Student: What is the target?

Tutor: LolA, the outer membrane lipoprotein carrier protein, from Brevibacillus invocatus. The binding site spreads across strands, neighbouring loops and helices, and offers both hydrophobic and polar side chains.

Student: Here is the target sequence: MAASATQNQNQNQNQTQTARLIEEILAKKRVPVYAECTSTVYQFNFNRYDITKLIYWDNTANGLYRDEASTMSDGPVHQVVSKDGKTTIYKVGDPRAIVYPAPTTFAASIDPVYNLNKLKATTDITLAGEEQISNRPTYHFVGKGKAVPIPPNMPVLEASKNRKYPDLELWIDKETGIVMKSKGDHFETLVTKLDVAPPFAPDTFTLTLPQGVKTVTQEDLMKEEQAKQTP

And the starting binder, a nanobody: QVQLQESGGGLVQAGGSLRLSCAASGSDISNHVAGWYRQAPGKQRELLASIKDIFRTRYADSVKDRFTISRDNAKNTVYLQINSLKPEDTAVYYCNSARVDNGYVLFEYWGQGTQVTVSS

Computed backbone of the complex, before any changes:
Amino acid sequence: MAASATQNQNQNQNQTQTARLIEEILAKKRVPVYAECTSTVYQFNFNRYDITKLIYWDNTANGLYRDEASTMSDGPVHQVVSKDGKTTIYKVGDPRAIVYPAPTTFAASIDPVYNLNKLKATTDITLAGEEQISNRPTYHFVGKGKAVPIPPNMPVLEASKNRKYPDLELWIDKETGIVMKSKGDHFETLVTKLDVAPPFAPDTFTLTLPQGVKTVTQEDLMKEEQAKQTP
Amino acid sequence: QVQLQESGGGLVQAGGSLRLSCAASGSDISNHVAGWYRQAPGKQRELLASIKDIFRTRYADSVKDRFTISRDNAKNTVYLQINSLKPEDTAVYYCNSARVDNGYVLFEYWGQGTQVTVSS
């Protein structure tokens, strides 16, 4: 009785303190960062594959973002969300660059707002402690996936199946709030280097294409694919 | 919520071709990783191809010279061109679309499948 009541009180205080800490992290002043990041992904019967990214993120306004991503067999592919809101994607050595008229990417792997809001919305969160990640002190949050609400009119047999969101763990940099490590059911992402407030060159978020590289749209690509399929 | 609807399957003779389509409705899937899978009777489902864009595509070794994945984001549709078909390609073909952020799958959607039957 007394031990049970004490355990419940400690759990409630831990959950309240955890929620308050998350709100303090979300309220931190935004700072630009450069990050080096590795991700391991495995999905269904897909074999493991690794992605290495260099990330440039102006976390202050406008969603300015650049990464350079490589795998063991492919790379590098650059993608830039520029000040005009367009996204340019370019694989080094290709005669073409793709332009989208809207942002098609963002700093999903390191953005505390995106990741902590996902953790809050889909999991029951525990602060598991503090830990060094890449020589930086972090908070370690563990999220156990919540049950997914059963839609109205779902058949009884389908409604009886256990449905839950995936589990998720985040390691959040104490100084900046940057996600230094994340781990889910089918992936793990690690920031191996973080530069806080680096001196970005003026053209960091402007992808200067090599001479001779053509800018193409989605419509242009579909025309090219149709031409290849027709002898 | 995203609903995926495959089409373009059917009966075809060996050596023939089909173009499978996967039309998405409910939400835009332009920033999803899309994929095509197949499952033959008594076998496990296998990934055939996946695409984020023309620079980021993957193919299973068994099909990489015969199959081509593409997408048209303006139509919210993913395609699989399947050429030089063999009787062993007979299967139900499924479209998949997944919102993948920083290496993990947030949402994953599947179509109902379309039958491809290759006669000798």

Tutor: Numbering runs sequentially along each chain, without an antibody scheme. All structures and binding effects here come from computation, not measurement. Each variant is built on the best design so far, the incumbent, and compared with it.

Student: I'm thinking about F55M in the binder's CDR2, where the ring rests against target I89, Y90, K91, D94 and I98. Worth it?

Tutor: Probably not; binding is predicted to fall sharply, and no reliable pose emerges. A flexible methionine may be a poor substitute for a broad, flat ring on this patch.

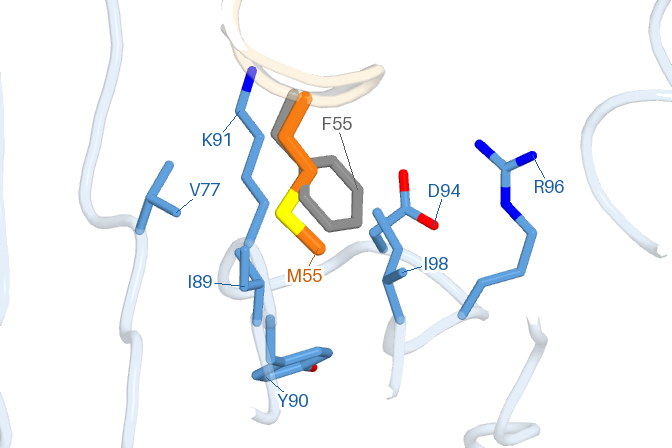
F55M overlaid on the earlier pose near target I89, Y90, K91 and I98, with the old side chain gray, the new one orange and target residues blue. In every panel, a dashed line is a polar contact in that particular model; only those that persist from model to model count as bonds in the text.

Student: Binder N31, in CDR1, grazes target T104, while I54, in CDR2, lies against target I98 and L221. Do N31L and I54E together leave binding better or worse?

Tutor: Better, by prediction, so this becomes the incumbent. L31 packs against T104. E54 keeps both hydrophobic neighbours and adds hydrogen bonds to target Y100 and Q218. The pose shifts, bringing binder D53 against target I89 and giving binder N73 a backbone hydrogen bond to Q218. Both the packing and the polar contacts could help, but neither change can take the credit alone.

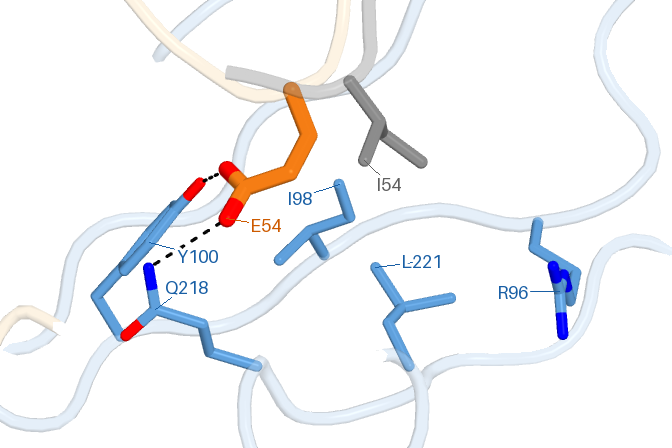
I54E with target I98, Y100, Q218 and L221.

Student: Binder K52, in CDR2, sits near another positive charge, target K53. Predict the consequence of K52D for target engagement.

Tutor: Probably far weaker engagement, with no dependable pose. Turning a repulsion into an attraction sounds helpful, but the lysine may have a role that its contacts don't reveal.

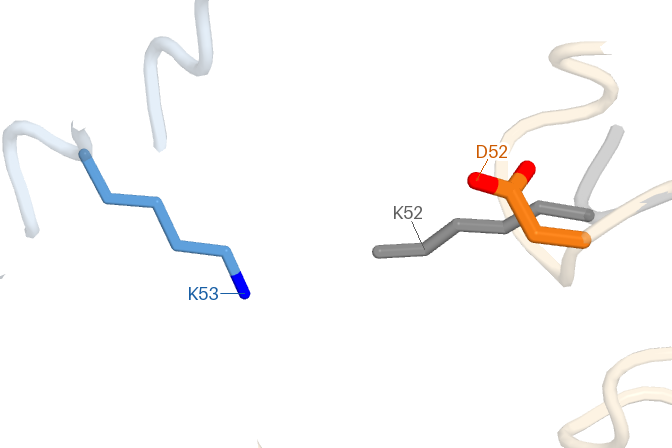
K52D overlaid on the earlier pose beside target K53.

Student: What about F55K with F107R? Binder F55 covers the patch around target I89 and I98, and F107, in CDR3, has no consistent partner on the target.

Tutor: Binding is predicted to drop steeply, and the complex has no trustworthy pose. Lysine would put a charge against hydrophobic residues and near target K91, while arginine might disturb CDR3. Either could be responsible.

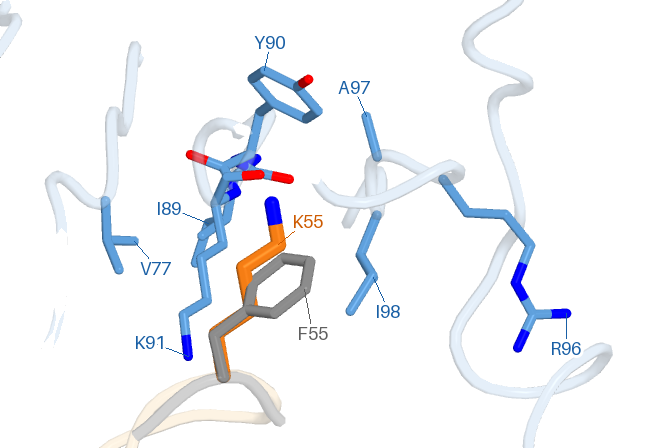
F55K overlaid on the earlier pose near target I89, K91, R96 and I98.

Student: Binder R58, in CDR2, only brushes target Q43, Y49, T71 and D74. Is R58L better or worse than the incumbent?

Tutor: Much worse in the prediction, with no convincing placement of the binder. Such light contacts hardly explain that, though arginine's reach and charge may suit these polar neighbours better than leucine does.

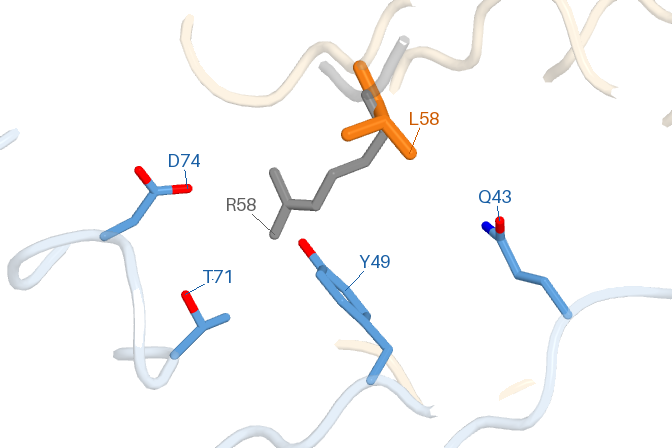
R58L with target Q43, Y49, T71 and D74.

Student: Predict the consequence of F55V with R56Q. Binder F55 sits on its usual patch, and R56 beside it packs against target V77 and hydrogen-bonds to Q79.

Tutor: Probably much weaker engagement; the pose becomes uncertain. Valine covers less surface, and glutamine may be too short to reach Q79, but their effects can't be separated.

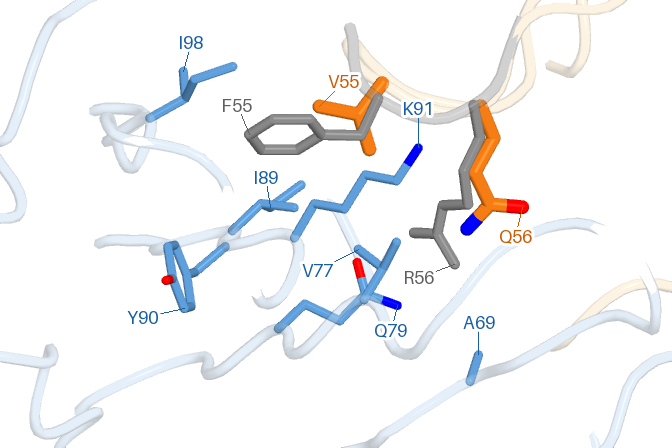
F55V and R56Q overlaid on the earlier pose near target V77, Q79, I89 and I98.

Student: I'm thinking about F55M alone, now with L31 and E54 in the binder. The ring still meets target I89, Y90, K91, D94 and I98. Worth it?

Tutor: Probably not; binding is predicted to fall. This time there is a pose, though a shifted one. M55 holds on to I89 and I98 but loses the other partners, which suggests that the ring's breadth matters as well as its hydrophobicity.

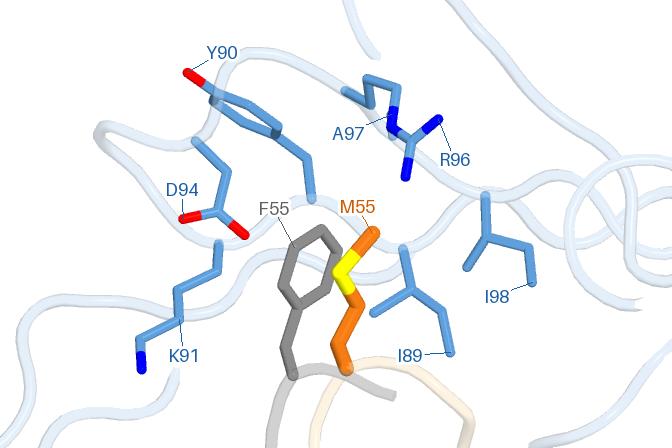
F55M with target I89, Y90, K91, D94 and I98.

Student: Binder E54 packs against target I98 and L221 and hydrogen-bonds to Y100 and Q218. N102, in CDR3, just reaches target F187. Better or worse with E54I and N102F?

Tutor: Far worse, as modelled, and without a credible pose. Isoleucine cannot make those side-chain hydrogen bonds, yet the starting design docks with it. The bulky F102 may therefore contribute, although nothing isolates it.

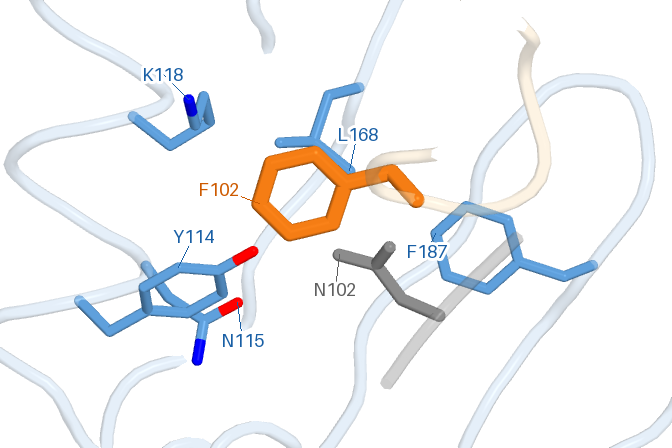
N102F with target Y114, N115, K118, L168 and F187.

Student: Binder V105, in CDR3, makes no lasting contact with the target. What does V105S do to engagement?

Tutor: It probably strengthens it, and this variant takes over as incumbent. S105 settles against target F187, and binder framework residue Y94 gains contact with target L157. A smaller, polar side chain may let the loop sit differently, which would fit a new contact appearing elsewhere.

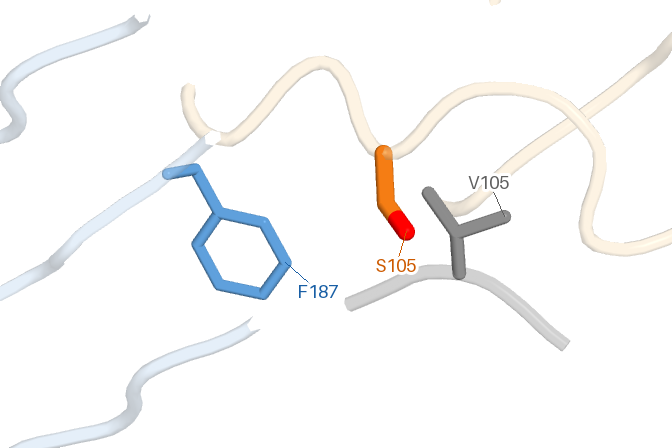
V105S beside target F187, with the old binder overlaid on the new pose.

Student: Is K52S worth it, given that binder K52 still lies close to the like charge of target K53?

Tutor: Probably not; a large loss of binding is predicted, with no reliable pose. An acidic and a neutral replacement have now fared alike. Both are short and lack the positive charge, so length or charge may matter, but the contacts leave this unexplained.

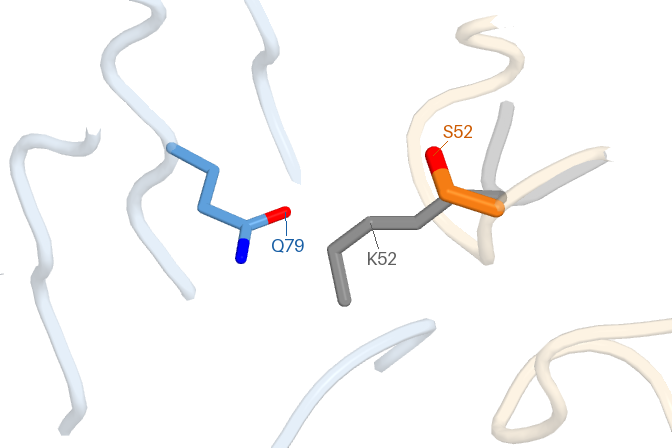
K52S overlaid on the earlier pose near target Q79.

Student: Binder R99, in CDR3, leans on target Y114. Does R99Y leave binding better or worse?

Tutor: Neither; predicted binding looks about equal, so the incumbent stays. Y99 also packs against Y114, while binder Q112 loses contact with target M154. The ring seems to replace arginine's packing without adding much.

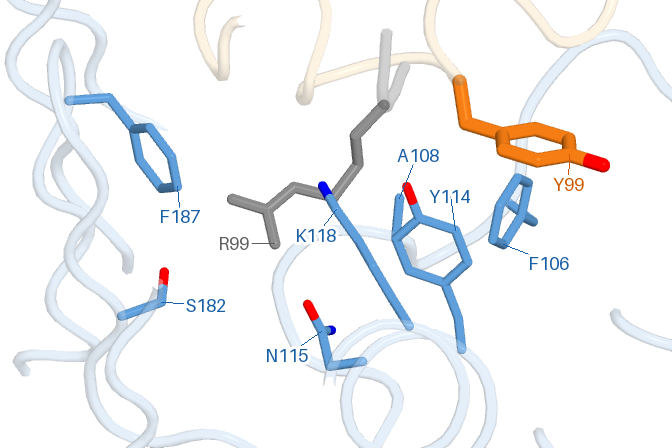
R99Y with target F106, A108, Y114 and F187.

Student: Then predict the consequence of R99D, replacing that same binder arginine against target Y114.

Tutor: Probably stronger engagement, making this the incumbent. D99 leaves Y114 and only skims target Q43. Binder N73 gains packing against target Y100, while binder Q112 again loses M154. Removing the positive charge seems insufficient as an explanation, since tyrosine does that too. A shorter side chain may let the binder settle better, though the contacts don't establish it.

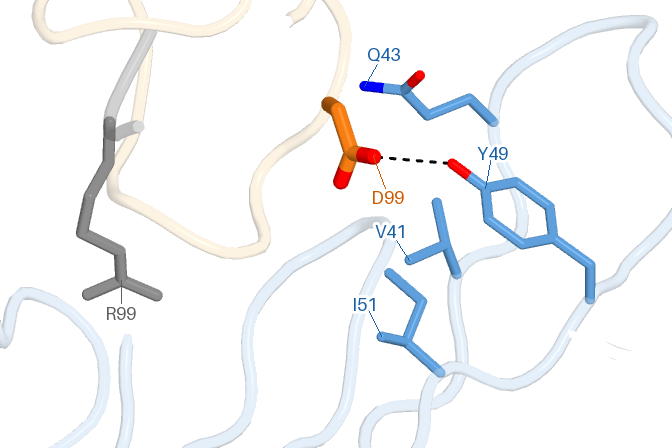
R99D near target Q43, Y49 and I51, with the old binder overlaid on the new pose.

Student: I'm thinking about S30Y with D99G. Binder S30, in CDR1, rests on target T104, and D99 lightly touches target Q43. Worth it?

Tutor: Not for binding; little change is expected, and neither is kept. Y30 and G99 have the same partners as before. Binder Q3, E108 and Y109 gain contacts with target M154, V148 and V156 respectively, to no net predicted benefit. The acid at 99 may be dispensable, unless the two changes offset each other.

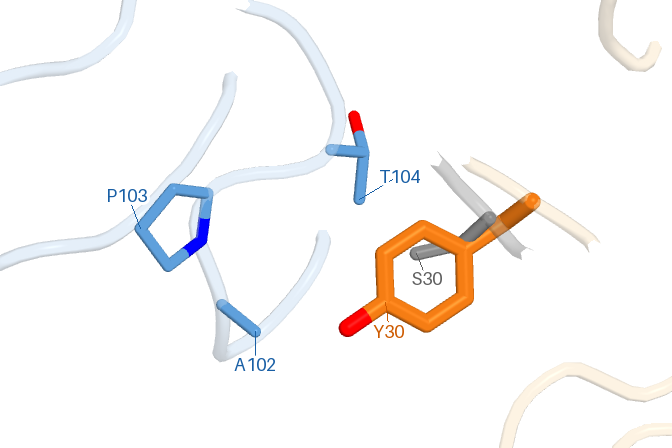
S30Y with target A102, P103 and T104.

Student: Binder A98, in CDR3, is in slight contact with target Q43. Better or worse with A98S?

Tutor: Neither; the prediction is about level, and the incumbent stands. S98 touches Q43 just as lightly, so its hydroxyl apparently finds nothing useful to do.

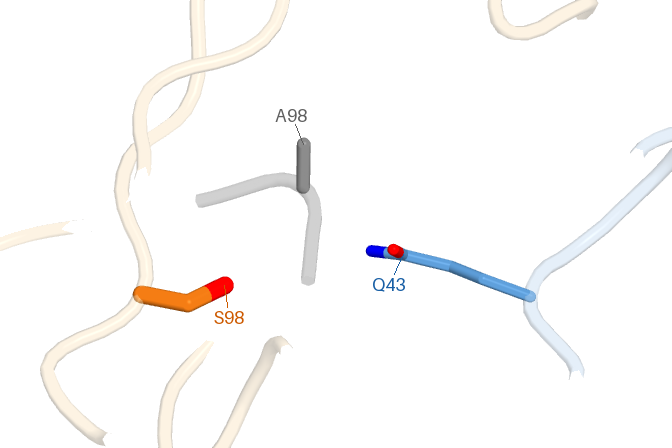
A98S beside target Q43, with the old binder overlaid on the new pose.

Student: Which design is best overall?

Tutor: The one carrying N31L, I54E, V105S and R99D. It is predicted to bind far better than the start, with a confidently modelled interface.

Its sequence is: QVQLQESGGGLVQAGGSLRLSCAASGSDISLHVAGWYRQAPGKQRELLASIKDEFRTRYADSVKDRFTISRDNAKNTVYLQINSLKPEDTAVYYCNSADVDNGYSLFEYWGQGTQVTVSS

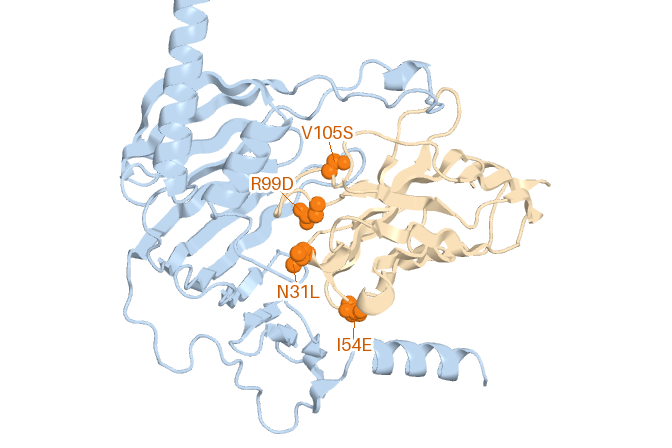
The final complex, with the target pale blue, the binder pale orange and side chains that differ from the start as orange spheres.

Student: So what does this target want from a binder?

Tutor: The predictions favor a CDR2 with phenylalanine at 55, spread over target I89, Y90, K91 and I98, and long, basic residues at 52, 56 and 58. In the final model, binder R56 hydrogen-bonds to target Q79 and R58 to Y49. They also favor glutamate at 54, bonding to target Y100 and Q218, together with leucine at 31 against target T104, T105 and F106, though those are supported only as a pair.

In CDR3, they favor small, polar residues: aspartate at 99 and serine at 105. Binder D101 forms a salt bridge with target K53, Y104 packs against target K118 and L168, and framework Y37 and L47 meet target F44, but no variant tests those positions.

The predictions argue against giving up the ring at 55, putting leucine at 58, or shortening K52 to relieve an apparent charge clash.